Mutations in a nanobody against an IS200-like transposase domain

The surface covered by the nanobody consisted of a largely hydrophobic helical stretch, a neighboring set of β-strands and the adjoining loops. It belonged to a transposase IS200-like domain-containing protein from a marine sediment metagenome. All structures and outcomes described here were computed, and none was tested in the laboratory.

Target sequence: MPRQKRKLGISKIYHIIARGNERKDIFLDDEDKNKFIQIITNKKKKNEYTLYAYCLMNNHLHLLLKEEEDNISRVMRRINTAYAYYFNKKYNRIGHVFQNRFRSEPVENDRYLISLVRYIHNNPVKAAT

Starting nanobody: QVQLVESGGGPVEAGGSLRLSCAASGRTSDIFIMAWFRQAPGKEREFLSVLLWSVSTPSIADSVKGRFTMSRDPAKITVYLQMNGLKPEDTAVYYCAALLTVNGVVPLGGGNSLDWGQGTQVTVSS

Folding the sequences together gives this model.
């Protein structure tokens, strides 16, 4: 099991990066992004995991996700499988959408929060109203 | 909206110490992160530190690491910036900032903005 290759954190909050297979786009329009958000926020139980933040790019995504009653690998497998089914059906595809493995770093050992805050400060685009 | 009020600024001699406070009120249950910035005259705002509210472990900018530290008091919904070994170049207006969740999550990469306090002046004399 590759779980022992992941750095474990006391907070159980992880910065996760998942990428498209062969670096292909995994979101082609806003409907695709909205579907992924729907999948990750529509949990079977309220305490499976906690999603704190997400950033959806065309060919990869970032999550800040707390491991709760379910482990992070099973959570990511379910989410990625559900999204891949939607994506393949919409675009008449077969095969994998995501790379088999995702990156994870405990948030306390990662510069992600610094980068995030600097990005938001330097790009203060208000939500469209 | 969250309201942020910084306090604890003022004049201090070089080598001295100062603790800034930032009290939050309003929609404080939605706080995702709290951060400290500063802005010296004629310069852009500079990031100093950030913490994820639910974890309380801070991350500190390299430029002030070892001299500045950040902490929180969840009962008072307050963050602190402890500044030691102050230098004249630390003279600035210090700002507290917050990023709030929307329905319990932060959608990043589109339309995010920080909520800012009014700032507190720190003046370090040589």

Residues were numbered sequentially along each chain, not by an antibody scheme. In the starting model, the binder's CDR3 loop hydrogen-bonded to a target strand, while framework and CDR2 side chains covered the helical surface. Each mutant was built from and compared with the reference, the best design up to that point.

The first mutant had isoleucine in place of Leu52 in CDR2 and glycine in place of Asn112 in CDR3. The old residues had packed against the target's Ile13 and Ile120, respectively. The pair was predicted to bind much more weakly, and no reliable placement on the target emerged. Earlier branching at position 52 or the missing side chain at 112 could have been responsible.

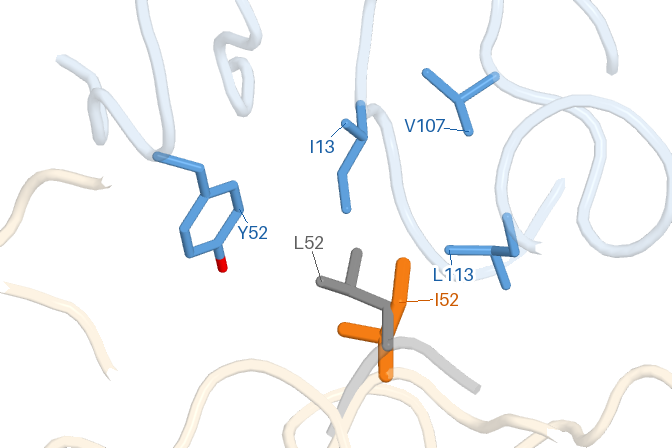
Isoleucine (orange) in place of the binder's Leu52 (gray), with target residues Ile13, Tyr52, Val107 and Leu113 in blue. Throughout, dashed lines are the polar contacts of just the one model drawn; the text follows the consensus of the predictions, so the two can differ.

Glycine was then put in place of Val106, a CDR3 residue that touched the target's Ala53 and made backbone hydrogen bonds with its Tyr52 and Tyr54. This was computed to be strongly unfavorable, leaving the pose uncertain. Glycine can form the same bonds, but it probably lacked valine's preference for the extended shape that aligns them.

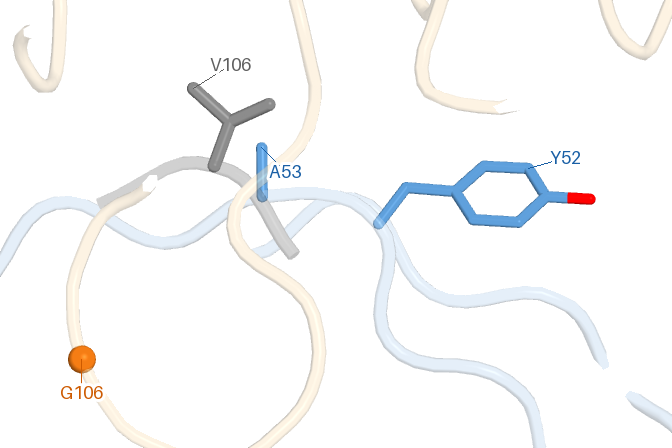
Glycine in place of Val106, laid onto the reference pose beside target Tyr52 and Ala53.

Ser59 in CDR2 rested against the target's Ile114. With glycine in its place, predicted binding was far weaker and the complex could not be modelled with confidence. The small contact may have mattered, or the added flexibility may have unsettled CDR2.

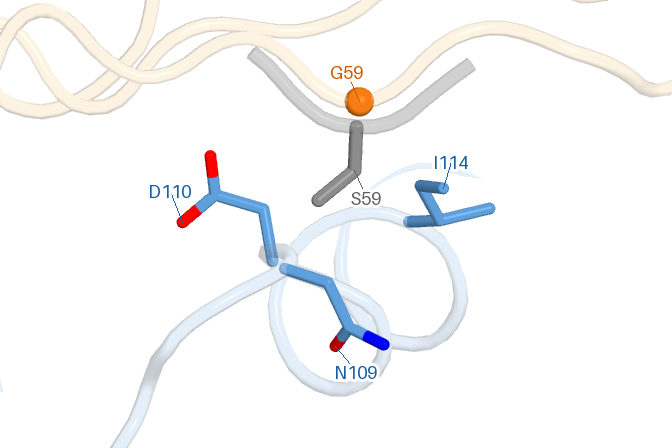
Glycine in place of Ser59, near target Asn109, Asp110 and Ile114.

Another mutant combined aspartate in place of Ser59, the neighbor of target Ile114, with leucine in place of Val105, which lay in CDR3 against target Leu51, Tyr52 and Tyr54. The combination was computed to be highly unfavorable and gave no dependable pose. A charge beside a hydrophobic residue and a longer side chain against the strand were both plausible causes.

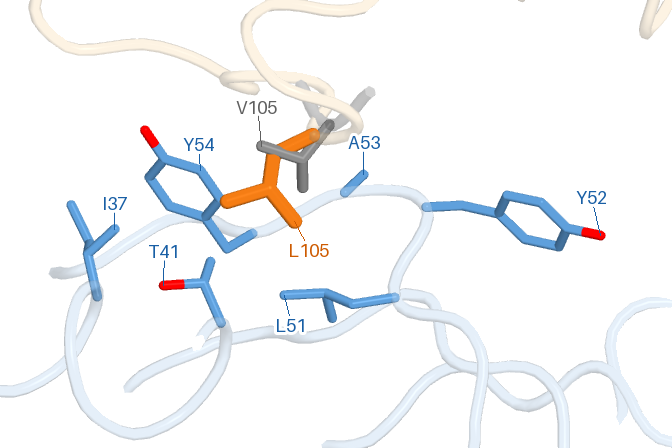
Leucine in place of Val105, with target Leu51, Tyr52, Ala53 and Tyr54.

Glutamine went in place of Gly111, whose backbone in CDR3 hydrogen-bonded to that of the target's Ala127. The mutant was predicted to bind far more weakly, with its position unresolved. The loop may have needed a backbone turn or a close approach that only glycine easily allows.

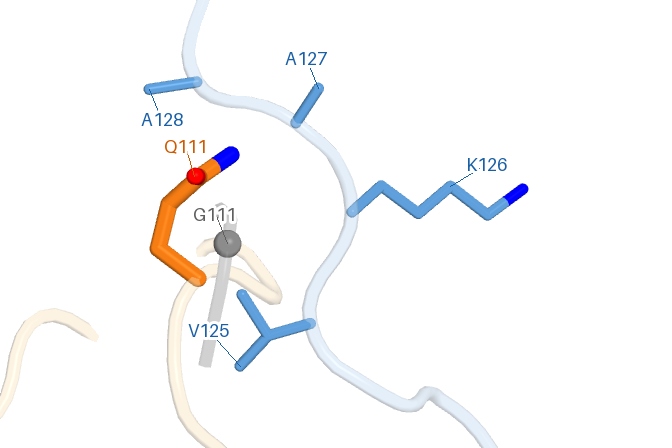
Glutamine in place of Gly111, near target Val125, Lys126, Ala127 and Ala128.

Next came phenylalanine in place of that same Gly111, together with proline in place of Val50, a CDR2 residue seated on target Leu113, Ile114 and Val117. Much weaker binding was predicted, without a trustworthy arrangement of the two chains. Proline removes a backbone hydrogen-bond donor and may have distorted the binder's strand, although losing the glycine could have been enough.

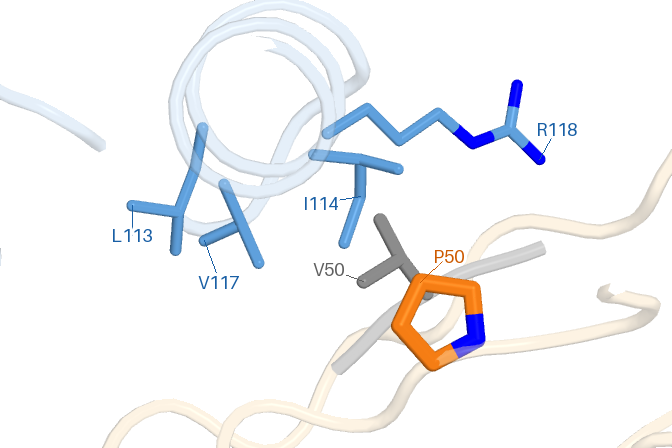
Proline in place of Val50, facing target Leu113, Ile114, Val117 and Arg118.

Arginine in place of Leu52 changed the binder's contact with target Ile13. The mutation was computed to be very unfavorable, and no convincing complex formed. A long, charged side chain probably suited this nonpolar spot poorly.

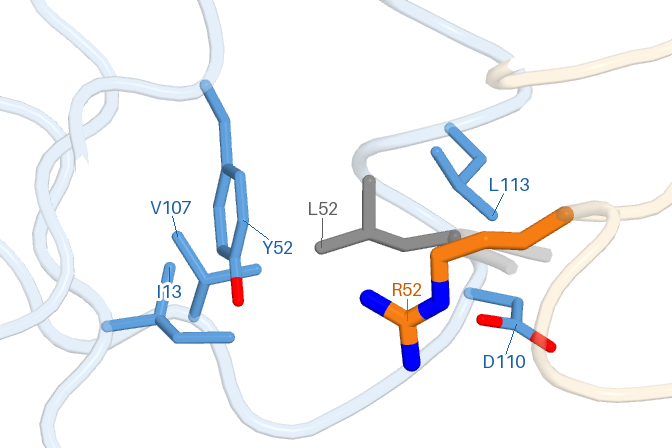
Arginine in place of Leu52, among target Ile13, Tyr52, Val107, Asp110 and Leu113.

Proline in place of Leu52 was paired with isoleucine in place of Val105, altering the residues that met target Ile13 and the Leu51 to Tyr54 strand. This mutant was predicted to bind much more weakly and had no well-defined pose. Proline may have bent CDR2, or the extra carbon at 105 may have crowded the strand; the pairing left this open.

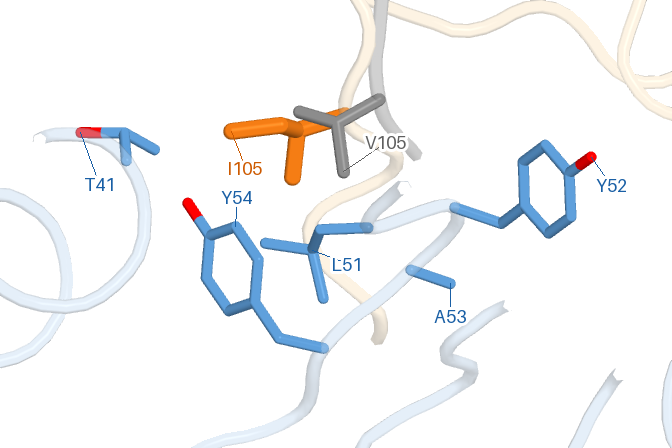
Isoleucine in place of Val105, beside target Thr41, Leu51, Tyr52, Ala53 and Tyr54.

Leu108 in CDR3 nestled among the target's Ala53, Tyr54, Cys55 and Leu116, and its backbone hydrogen-bonded to Tyr54. Histidine in its place was computed to be strongly unfavorable, and the binder's placement became unreliable. A flat, polar ring seemed a poor substitute for a branched hydrocarbon in this pocket between strand and helix.

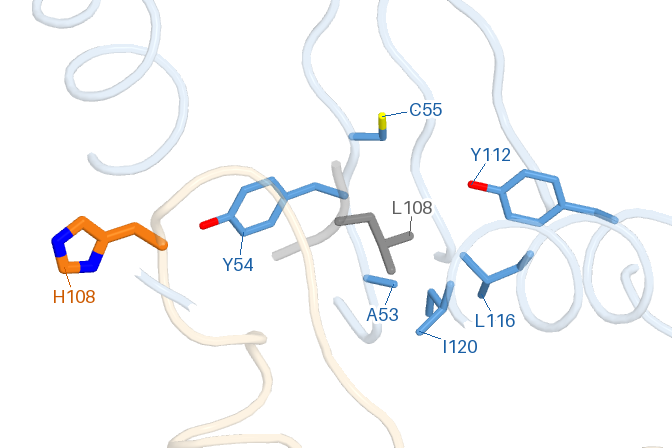
Histidine in place of Leu108, laid onto the reference pose among target Ala53, Tyr54, Cys55, Tyr112, Leu116 and Ile120.

Leucine in place of Ile33 in CDR1 was tried with lysine in place of Ser54 in CDR2. Ile33 had only grazed target Leu113 and Val117, and Ser54 had done the same to Ile13 and Tyr52. The mutant was predicted to bind more tightly and became the reference, carrying both mutations forward. Leu33 now packed against target Val117 and Lys54 against target Tyr52, while the binder's Leu52 and Leu108 gained contacts with Leu113 and Ile120, respectively. Leucine's shape and lysine's long hydrocarbon stem probably closed gaps, though neither could be credited separately.

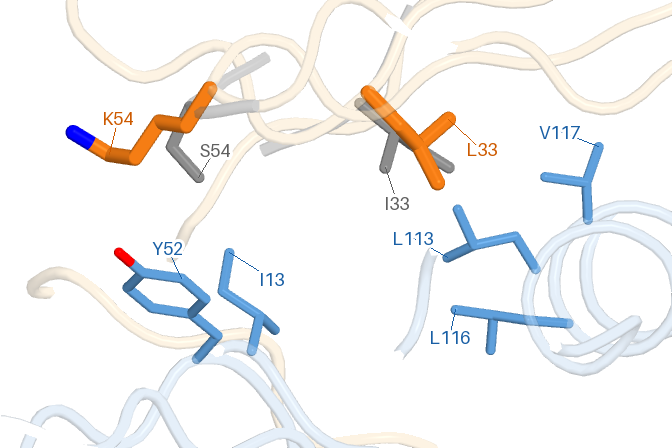
Leucine in place of Ile33 and lysine in place of Ser54, with target Ile13, Tyr52, Leu113, Leu116 and Val117.

The following mutant had valine in place of Phe32, a CDR1 residue lying on target Tyr52 and Leu64, and methionine in place of the pocket-filling Leu108. Predicted binding was far weaker. The binder shifted: Val32 kept only Tyr52, and Met108 left the pocket and its backbone bond, merely brushing target Val125. The salt bridge from binder Asp62 to target Arg111 also broke. New hydrogen bonds to target Asp110 and Leu51 apparently could not make up for the lost anchoring.

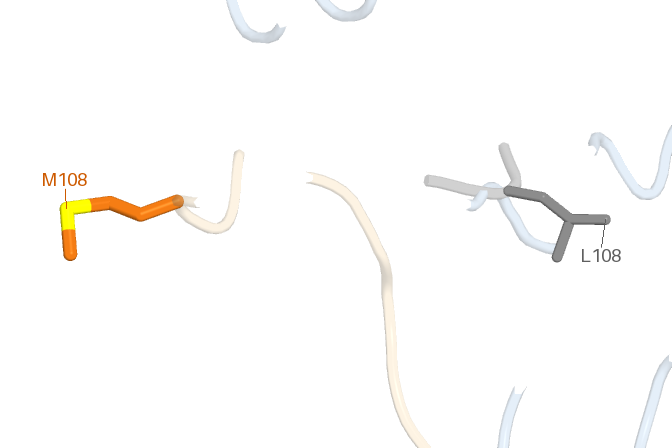
Methionine in place of Leu108, with the old binder laid onto the new pose and no target residue near enough to draw.

Leucine was put in place of Pro107, which leaned on the target's Tyr54 from CDR3. The change was computed to be unfavorable. Leu107 still touched Tyr54, but the binder's Asn112 lost contact with target Ile120, suggesting that the bulkier hydrophobic residue disturbed the loop further along.

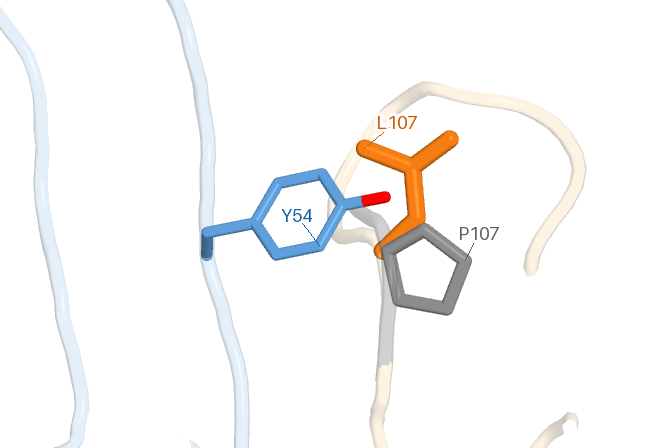
Leucine in place of Pro107, against target Tyr54.

Leu114 in CDR3 covered target Ile120 and His121. Phenylalanine in its place left predicted binding essentially unchanged and was not kept. The ring also reached target Val117, but binder Arg45 lost His121 and binder Val50 lost Ile114, so the gain and losses may have cancelled.

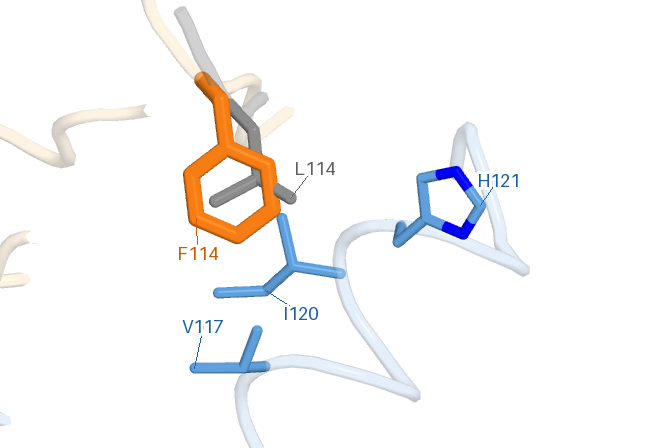
Phenylalanine in place of Leu114, over target Val117, Ile120 and His121.

Asparagine was tried in place of Pro107, again beside target Tyr54. This mutant was predicted to bind more tightly and took over as the reference. Asn107 kept the Tyr54 contact. The binder's Phe32 and Leu108 gained contact with target Ala53 as Val106 lost it, while Leu99 and Leu108 drew away from target Ile120. These exchanges did not clearly explain the gain. Since leucine had done worse, removing proline was not sufficient; a compact polar residue may have let the loop settle better.

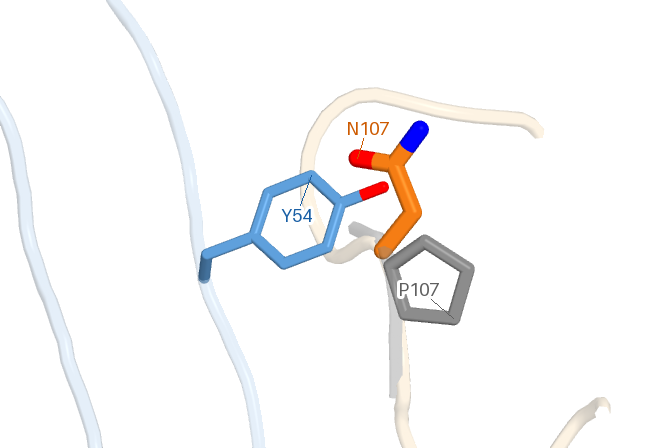
Asparagine in place of Pro107, against target Tyr54.

Isoleucine in place of Ala35 in CDR1 came with tryptophan in place of Val50. Ala35 had lightly touched target Val117, and Val50 had covered Leu113, Ile114 and Val117. Together they were computed to be unfavorable. Trp50 kept all three partners, but Ile35 made no lasting contact and the pose moved. Binder Leu33 and Phe37 lost target Val117, and Phe47 lost Ile114. Despite new contacts elsewhere, the added bulk probably pushed neighboring side chains off the helix.

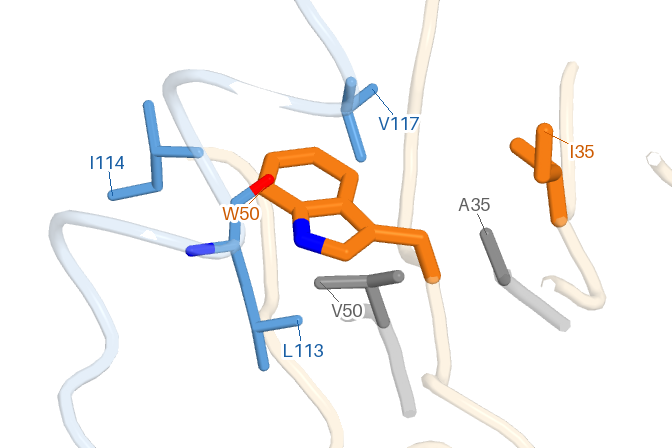
Tryptophan in place of Val50 and isoleucine in place of Ala35, with target Leu113, Ile114 and Val117.

Serine in place of Val55, which met target Ser11 and Glu108 from CDR2, was combined with phenylalanine in place of the strand-pairing Val106. The result was predicted to bind much more weakly. Ser55 scarcely reached its old partners, whereas Phe106 kept the backbone bonds and packed against target Ala53 and Ile120. Lost CDR2 packing or strain from the large ring could have been the cause, but the contacts did not settle it.

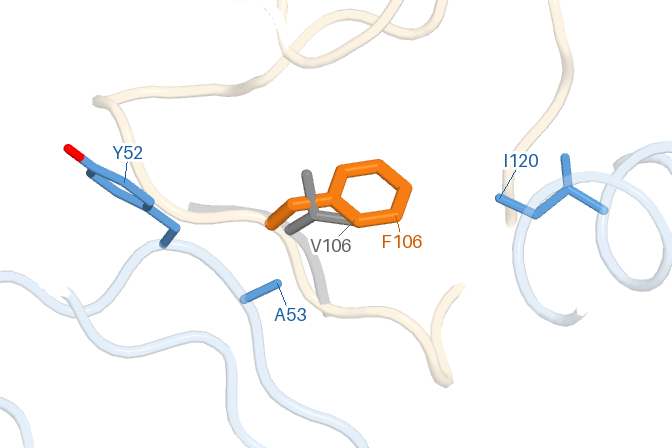
Phenylalanine in place of Val106, near target Tyr52, Ala53 and Ile120.

Glutamate went in place of Ser113, a CDR3 residue in glancing contact with target Ile120. The mutation was computed to be about neutral, and the reference stood. Glu113 only skimmed target Ile120 and Val125, so its charge probably remained in solvent.

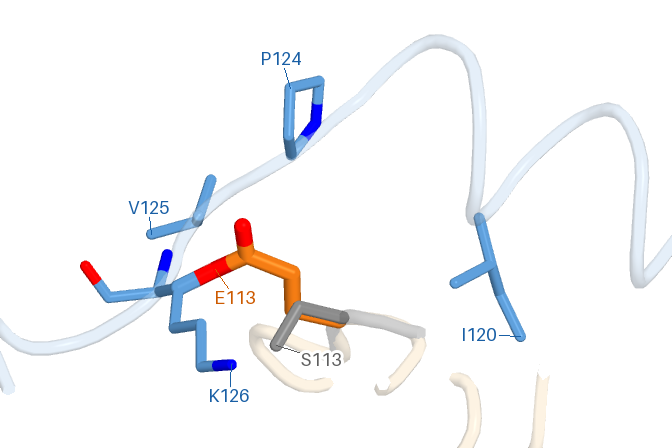
Glutamate in place of Ser113, near target Ile120, Pro124, Val125 and Lys126.

Gly109 in CDR3 lay loosely beside the target's Tyr54 and Cys55. With phenylalanine in its place, the nanobody was predicted to bind far more weakly. The ring only brushed target Tyr54 and Leu56. Binder Asn112 lost target Ile120, although other contacts appeared, including a hydrogen bond from Asn107 to target Tyr54. The contacts did not account for so large a drop; the loop may have depended on glycine's backbone freedom.

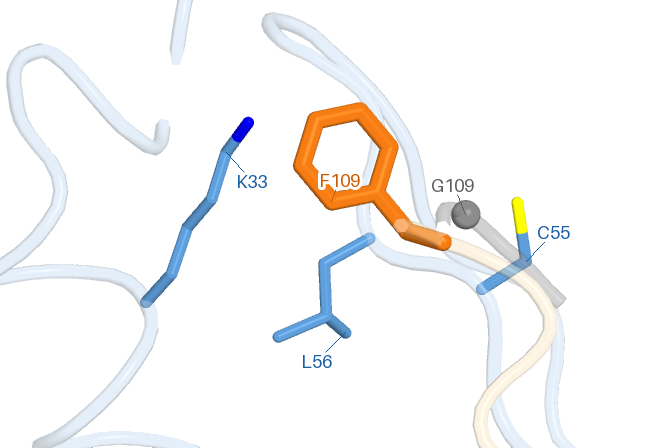
Phenylalanine in place of Gly109, near target Lys33, Cys55 and Leu56.

The best design overall carried leucine in place of Ile33, lysine in place of Ser54 and asparagine in place of Pro107. It was predicted to bind much more tightly than the starting nanobody, though its modelled interface was only moderately confident.

Final nanobody: QVQLVESGGGPVEAGGSLRLSCAASGRTSDIFLMAWFRQAPGKEREFLSVLLWKVSTPSIADSVKGRFTMSRDPAKITVYLQMNGLKPEDTAVYYCAALLTVNGVVNLGGGNSLDWGQGTQVTVSS

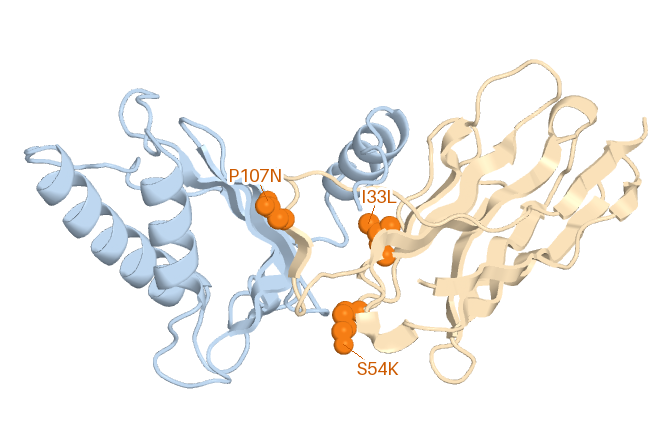
The whole final complex, with the target pale blue, the binder pale orange and the side chains that differ from the start as orange spheres.

For this target, the predictions favored a CDR3 paired by its backbone with target Tyr52 and Tyr54. That segment did best with valines at binder positions 105 and 106, compact polar asparagine at 107, leucine at 108 in the pocket by target Leu116, and glycines at 109 and 111. On the helical face, they favored moderate hydrophobic side chains at binder positions 33 and 50, alongside framework Phe37 and Phe47, covering target Leu113, Ile114 and Val117. Binder Phe32 and Lys54 flanked target Tyr52, Leu52 covered target Ile13, and Asp62 paired with target Arg111. Binder positions 113 and 114 tolerated the substitutions tried, without predicted benefit.

The predictions argued against charge at binder position 52, a polar ring at 108, leucine at 107, glycine at 59 or 106, and large residues in place of the CDR3 glycines at 109 and 111. Evidence against changing positions 32, 35, 50, 55 and 105 came only from paired mutations and was less certain. Overall, the favored changes firmed up light contacts while preserving the strand pairing and the close fit over the helix.